# A nanobody against a helical face of TsaE

The target is the tRNA threonylcarbamoyladenosine biosynthesis protein TsaE from a Rhodospirillaceae bacterium, and its site poses a problem of mixed chemistry. Helices and adjoining loops present nonpolar side chains among hydroxyl groups and charges. A binder has to cover the nonpolar surface without stripping water from polar groups that it cannot pair.

Target sequence, possibly one domain of the protein: MIELPDEAATCTFAACLASEAVAGDIIGLSGNLGVGKTVFARAFIRTLTRPDEVVPSPTFTLMQHYDSPRLAVYHYDLYRVESDNEVEELGFDDAMANAVSLIEWPERASVPQTEQRLDILIKEVYGACAEKRHLKINVGEGWSKRFQSILAVFEATAND

Starting nanobody, 113 residues: QVQLQESGGGLVQAGGSLRLSCAASGNTSSLLYMGWYRQAPGKEREFVAAIFGFVLTKYADSVKGRFTISRDNAKNTVYLQMNSLKPEDTAVYYCASGLGSYWGQGTQVTVSS

Co-folded model of the target and the binder:
Amino acid sequence: MIELPDEAATCTFAACLASEAVAGDIIGLSGNLGVGKTVFARAFIRTLTRPDEVVPSPTFTLMQHYDSPRLAVYHYDLYRVESDNEVEELGFDDAMANAVSLIEWPERASVPQTEQRLDILIKEVYGACAEKRHLKINVGEGWSKRFQSILAVFEATAND
Amino acid sequence: QVQLQESGGGLVQAGGSLRLSCAASGNTSSLLYMGWYRQAPGKEREFVAAIFGFVLTKYADSVKGRFTISRDNAKNTVYLQMNSLKPEDTAVYYCASGLGSYWGQGTQVTVSS
């Protein structure tokens, strides 16, 4: 369980993850509508691309692609997906070979289970300030070493 | 693999300024995180400032408004501009990269009253 006291902490955690991401990584973002999945994704993508990158949630397009010098990002939003057939057309195999995949609402489909998978559940905190969140994270084996470095830097940089 | 070299430390009077530099060399093409830490005598090393890619900067509360981190894309160099220095800022300042996998040797900053 990781505590995010505000939106700035969400952005910092996303930046830490982006700093360690490699091709083939799959990051699932779960949580209620409006909980901060797209805020997370935007911070992640902007760390790799540029400060003013426009990053909407691809709710209707299902996917958006972002190039960067170090690592491309495929940003998915599966909120409206009703069957695995819709997801098969998105080309996860190509994305996995060359990019990191950020997937909002990964539970809506059969997203590949690999060692490079990391799943984040973002939860609002009842009775706390509106921006406070808790994270529950399932860390795939391909992330375990990197995740320890991410936690150490996040704890050092968040909340000062 | 990656080597970090700090410079710019020294002795300065309270209220003065210094600019620290951290030059990265070696296999630097993938480095997005660059950070500054400091360690005063008898204390644990503490976070000072960090920059993620070219976008997000973070500062410890004790230095906000006085210190500024910046980055020169072409030189793989990060800077820490330290203004309004206080005796409490006296420490060895370390540069870090790779989310803590690479550390410099440190540069001494001494602020006299």
């Amino acid at each position: 369980m990781i505590e995010l006291p505000d939106e700035a902490a969400t952005c910092t955690f996303a930046a830490c993850l982006a700093s360690e991401a490699v091709a083939g990584d799959i990051i699932g973002l779960s949580g209620n509508l409006g909980v901060g999945k797209t805020v997370f994704a935007r911070a992640f993508i902007r760390t790799l691309t540029r400060p003013d990158e426009v990053v909407p949630s691809p709710t209707f397009t299902l996917m958006q692609h972002y190039d960067s010098p170090r690592l491309a990002v495929y940003h998915y939003d599966l909120y409206r997906v009703e069957s695995d057939n819709e997801v098969e057309e998105l080309g996860f195999d190509d994305a996995m070979a060359n990019a990191v995949s950020l997937i909002e609402w990964p539970e809506r489909a059969s997203v590949p289970q690999t060692e490079q998978r990391l799943d984040i559940l973002i939860k609002e905190v009842y009775g706390a300030c509106a921006e406070k969140r808790h994270l529950k994270i399932n860390v795939g084996e391909g992330w375990s070493k990197r995740f320890q470095s991410i936690l150490a830097v996040f704890e050092a940089t968040a909340n000062d | 693999q990656v080597q970090l070299q700090e410079s710019g430390g020294g002795l300065v009077q309270a209220g003065g300024s210094l600019r620290l530099s951290c030059a990265a060399s070696g296999n630097t093409s993938s480095l997005l995180y660059m950070g500054w830490y400091r360690q005063a005598p008898g204390k644990e090393r503490e976070f000072v400032a960090a920059i993620f890619g070219f976008v997000l900067t973070k500062y410890a509360d004790s230095v906000k408004g006085r210190f500024t981190i910046s980055r020169d894309n072409a030189k793989n160099t990060v800077y820490l501009q330290m203004n309004s220095l206080k005796p409490e800022d006296t420490a060895v300042y370390y540069c870090a990269s790779g989310l803590g996998s690479y550390w410099g040797q440190g540069t001494q900053v001494t602020v006299s009253s």

Residues are numbered sequentially along each chain, not by an antibody convention. All structures and changes in binding described here are computed, with none measured.

In the starting design, CDR1 sets Leu32 against the target's Ser19 and Arg70, and Tyr33 against its Val153. Phe52 of CDR2 covers target Thr12, Ala15, Cys16 and Val153, while Leu99 of CDR3 meets target Glu20, Ser149, Ile150 and Val153. Each variant is made from, and compared with, the current lead, the best design up to that point.

## Leu99Val

Replacing the binder's Leu99 with valine is predicted to impair binding. Leucine reaches target Glu20, Ser149, Ile150 and Val153, whereas the variant cannot be placed reliably on the target. Valine is shorter and branches closer to the backbone, so it may fail to span this patch. The starting design remains the current lead.

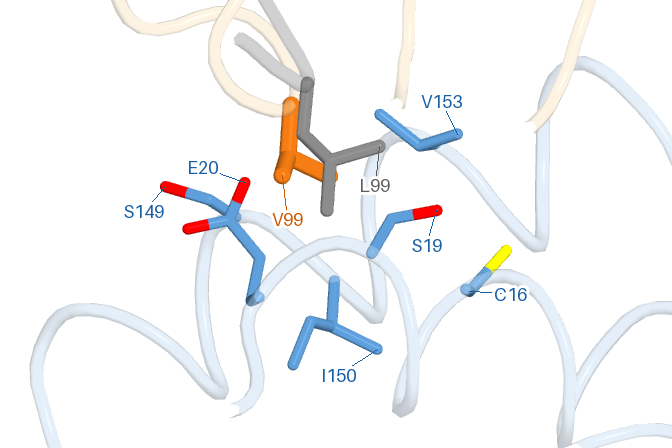
Leu99Val, with the old side chain gray, the new one orange, and target Cys16, Ser19, Glu20, Ser149, Ile150 and Val153 blue. Each close-up shows one of several predicted models, with close polar atoms joined by dashes; the text follows the consensus of the predictions, so the two can differ.

## Ser30Glu

With Ser30Glu, predicted binding is essentially unchanged. Serine only grazes the target's Arg70, and glutamate does the same. Opposite charges can attract, but no salt bridge appears here, and the replacement is not kept.

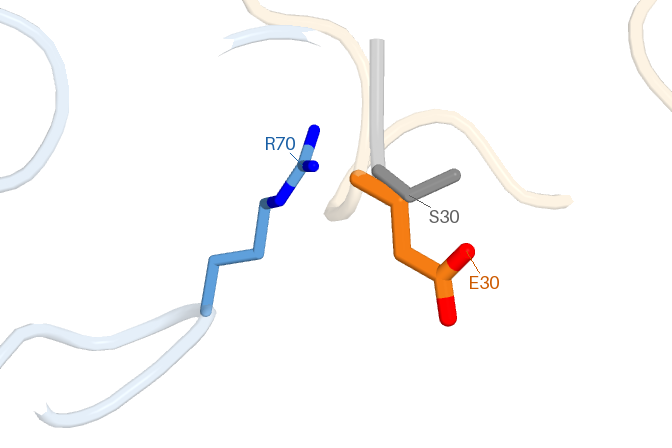
Ser30Glu beside the target's Arg70.

## Leu32Thr

The Leu32Thr variant scores far above the starting design and becomes the current lead. Leucine simply rests against target Ser19 and Arg70. Threonine keeps the Ser19 contact and forms a hydrogen bond to Arg70, while the binder's Leu99 now also reaches Ser19. A compact, branched side chain with a hydroxyl probably suits these polar neighbours better than a larger hydrocarbon does.

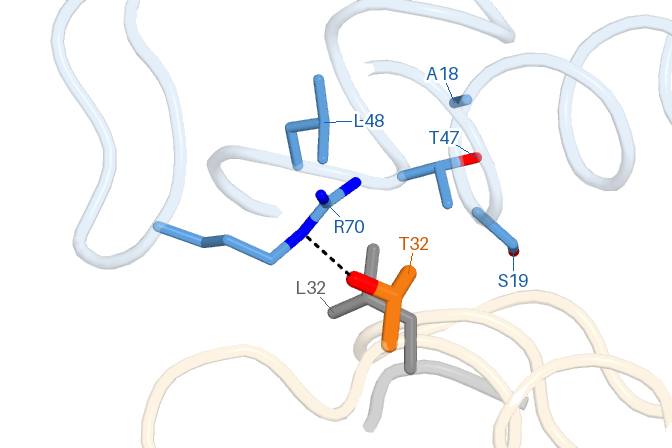
Leu32Thr among target Ala18, Ser19, Thr47, Leu48 and Arg70.

## Leu99Ser

Leu99Ser is expected to hurt binding severely and is discarded. In the current lead, leucine lies across target Cys16, Ser19, Glu20, Ser149, Ile150 and Val153; with serine, no dependable arrangement of the complex emerges. Taken with the valine result, this suggests that the position needs both reach and nonpolar surface.

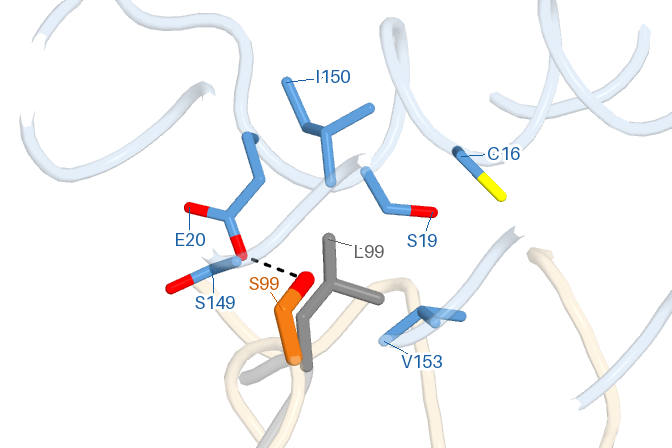
Leu99Ser with target Cys16, Ser19, Glu20, Ser149, Ile150 and Val153.

## Val55Ala and Leu99Met

Together, Val55Ala and Leu99Met are predicted to improve binding greatly, and both join Thr32 in the current lead. Methionine, long and flexible, retains leucine's contacts apart from target Ser19. Alanine keeps valine's contact with target Pro51 and adds Arg46.

The binder's Phe54 also changes partners. It leaves target Pro51, settles against Leu48 and Pro69, and forms a hydrogen bond between its backbone and that of target Thr47. Binder Lys58 loses contact with target Thr12. A smaller residue at position 55 may let CDR2 seat more closely, but neither replacement is tested alone, so the credit cannot be divided.

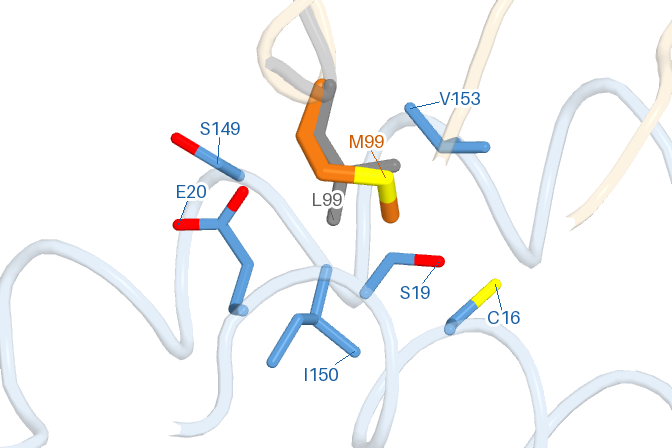
Leu99Met with target Cys16, Ser19, Glu20, Ser149, Ile150 and Val153.

## Thr32Ser and Tyr33Asn

Predicted binding is much weaker with Thr32Ser and Tyr33Asn, so the current lead stands. Its Thr32 touches target Ser19 and hydrogen-bonds to Arg70, and its Tyr33 leans on target Val153. The variant's placement is too uncertain to assign contacts. Serine preserves a hydroxyl, so the cost may lie in losing threonine's methyl group, tyrosine's ring or both.

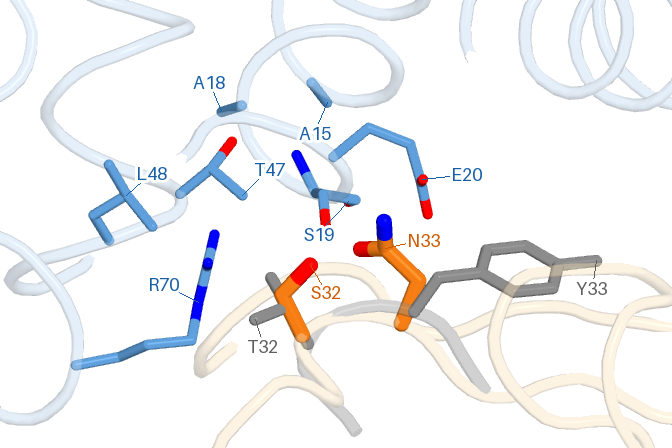
Thr32Ser and Tyr33Asn laid onto the earlier design's pose, with target residues including Ser19, Glu20 and Arg70.

## Tyr59Asp

Tyr59Asp scores about level with the current lead and is not adopted. Tyrosine merely brushes target Asp160, and aspartate finds no lasting partner. Binder Phe52 also loses its contact with target Val153, at no evident net cost. Position 59 appears to be peripheral.

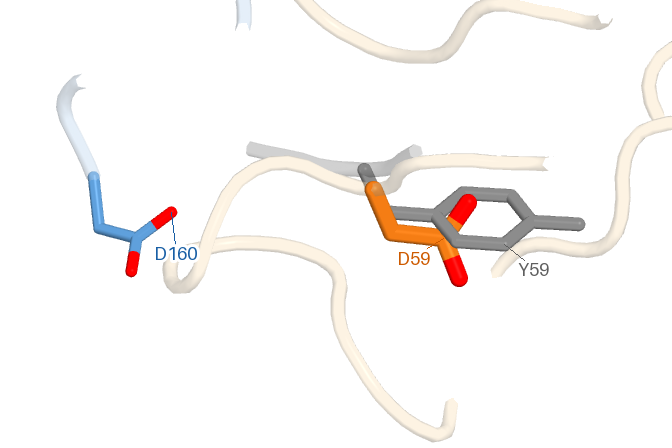
Tyr59Asp with the target's Asp160.

## Ser29Thr and Ala55Pro

Combining Ser29Thr with Ala55Pro is expected to hurt considerably, and neither is retained. Position 29 skims target Arg70 before and after. Proline holds on to target Pro51 but gives up Arg46. Binder Phe54 returns to target Pro51, losing Leu48 and the backbone bond to Thr47, and binder Phe52 parts from target Val153. Proline's ring restricts the backbone and may distort CDR2, although a contribution from Thr29 cannot be excluded.

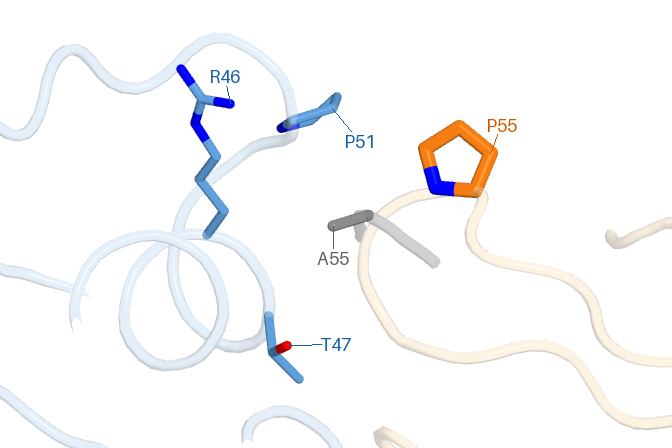
Ala55Pro beside target Arg46, Thr47 and Pro51.

## Thr32Asn and Ala55Phe

The variant carrying Thr32Asn and Ala55Phe scores far below the current lead and is set aside. Asparagine preserves the contact with target Ser19 and the hydrogen bond to Arg70, and adds a bond to the backbone of target Thr47. Phenylalanine touches target Pro51 but not Arg46. Meanwhile, binder Phe54 loses its own backbone bond to Thr47 and its contacts with target Leu48 and Thr49.

Bulk at position 55 may displace the loop, or asparagine may compete for Thr47. In either case, a new hydrogen bond has to be weighed against what is lost around it.

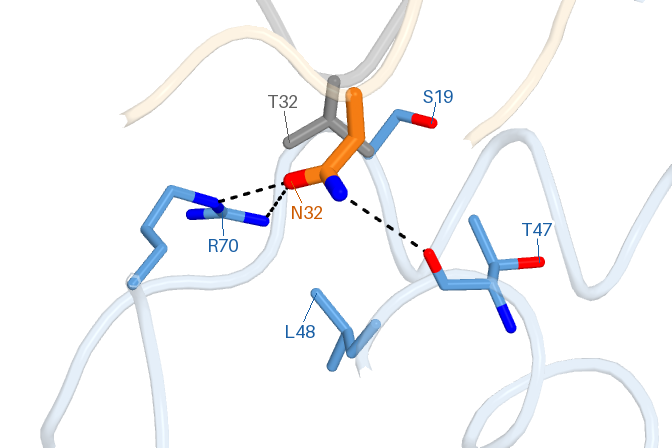
Thr32Asn among target Ser19, Thr47, Leu48 and Arg70.

## Phe52Ile and Phe54Met

Phe52Ile with Phe54Met is predicted to impair binding sharply, so both phenylalanines stay. Where Phe52 covers target Ala15, Cys16 and Val153, isoleucine reaches only Ala15. Methionine at 54 touches target Pro51 in place of Leu48, Thr49 and Pro69, and the backbone bond to Thr47 disappears.

Binder Ala55 and Leu56 also lose target Arg46 and Thr12, respectively. Binder Asp61 is no longer near the like charge of target Asp160, but any relief is insufficient. One or both flat rings probably help position the whole loop.

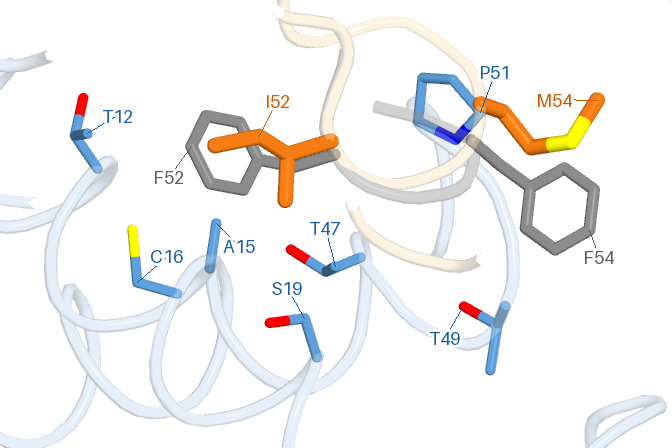
Phe52Ile and Phe54Met with target residues including Ala15, Cys16, Thr47, Thr49 and Pro51.

## Gly53Ile

Gly53Ile makes predicted binding far weaker and is dropped. Glycine makes only glancing contact with target Thr47, yet the isoleucine variant has no well-defined bound position. There may be no room for a large side chain, or the loop may need backbone angles that glycine adopts most easily.

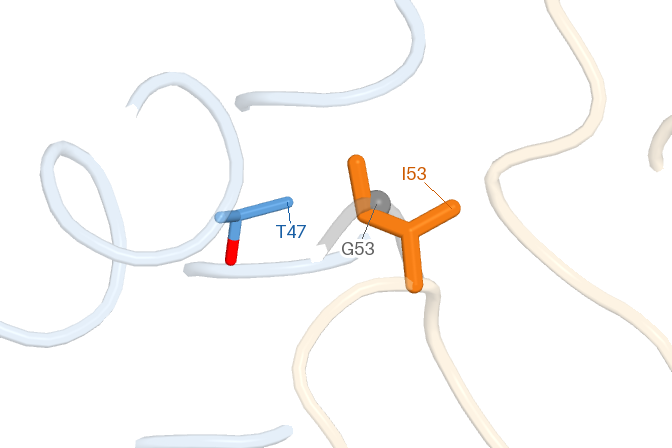
Gly53Ile beside the target's Thr47.

## Phe52Arg and Met99Trp

The pair Phe52Arg and Met99Trp is expected to hurt badly, leaving the current lead unchanged. Binder Phe52 and Met99 both lie against target Cys16 and Val153, and the variant yields no trustworthy model of the complex. Arginine would bring charge to a largely nonpolar patch, while tryptophan would put a broad, rigid ring where a flexible chain fits. Either could account for the loss.

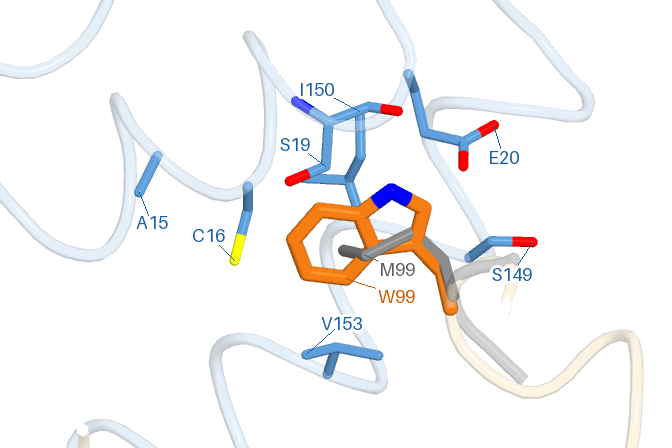
Met99Trp laid onto the earlier design's pose, with target residues including Cys16, Glu20, Ile150 and Val153.

## Gly53Arg

With Gly53Arg, the design scores far below the current lead, and glycine is retained. The faint contact with target Thr47 gives way to a complex that cannot be modelled with confidence. Arginine and isoleucine differ widely in chemistry, so their similar outcomes point to limited space or backbone geometry.

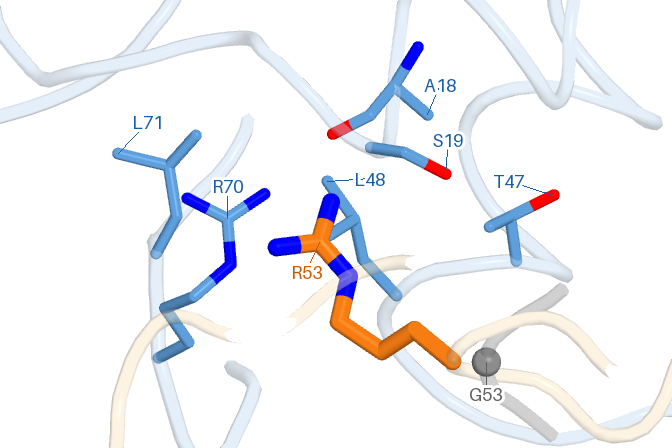
Gly53Arg laid onto the earlier design's pose, with target Ala18, Ser19, Thr47, Leu48, Arg70 and Leu71.

## Ser101Arg

Predicted binding is stronger with Ser101Arg, which enters the current lead. Serine has no persistent contact with the target, whereas arginine forms a salt bridge with its Glu20. The long side chain plausibly delivers a positive charge to an acid that neighbouring binder Met99 touches but cannot neutralize. The close approach of binder Asp61 to target Asp160 also disappears, which may ease some repulsion.

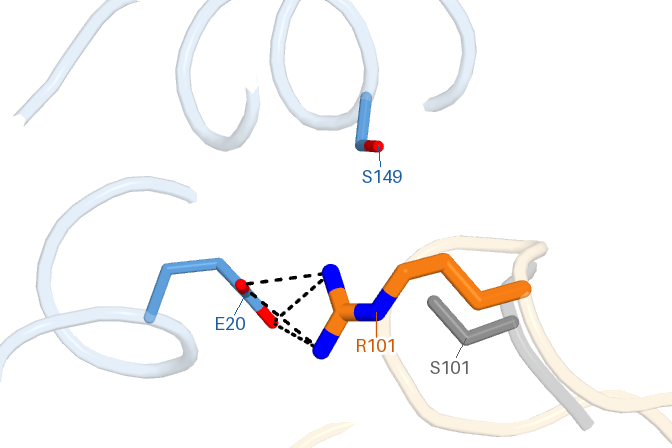
Ser101Arg with target Glu20 and Ser149.

## Phe52Val and Leu56Ile

Phe52Val and Leu56Ile together are predicted to impair binding heavily, and neither is carried forward. In the current lead, Phe52 covers target Ala15, Cys16 and Val153, and Leu56 meets target Thr12. The variant finds no convincing placement. Both new residues are nonpolar, so size and shape seem to matter, though the loss cannot be assigned to one position.

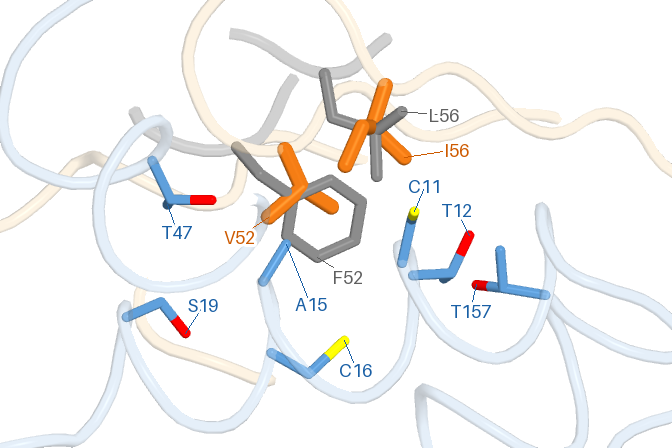
Phe52Val and Leu56Ile with target residues including Thr12, Ala15, Cys16 and Thr157.

## The resulting design

The best design carries Leu32Thr, Val55Ala, Leu99Met and Ser101Arg. It scores far above the starting nanobody, and its interface is predicted with confidence.

Final sequence: QVQLQESGGGLVQAGGSLRLSCAASGNTSSLTYMGWYRQAPGKEREFVAAIFGFALTKYADSVKGRFTISRDNAKNTVYLQMNSLKPEDTAVYYCASGMGRYWGQGTQVTVSS

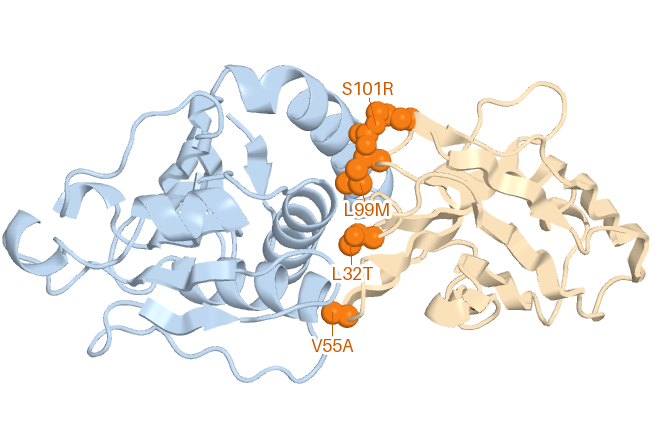
The whole final complex, with the target pale blue, the binder pale orange and the side chains that differ from the start as orange spheres.

## What this site asks of a binder

The predictions favor a nonpolar core with polar partners beside it. Binder Phe52 and a long, nonpolar residue at 99, methionine in the best design, cover target Cys16 and Val153, with support from binder Tyr33. In CDR2, the favored combination is Gly53, Phe54 and a small Ala55, with Phe54 bonded through its backbone to target Thr47 and resting on Leu48, Thr49 and Pro69. Among the polar contacts, the predictions favor threonine at binder position 32 for target Arg70, and arginine at 101 for target Glu20.

They disfavor short side chains at binder position 99 and large ones at 53. Paired replacements also argue, less directly, against removing the rings at 33, 52 or 54, placing proline or phenylalanine at 55, or putting tryptophan at 99. Acidic replacements at the outlying positions 30 and 59 are expected to make little difference.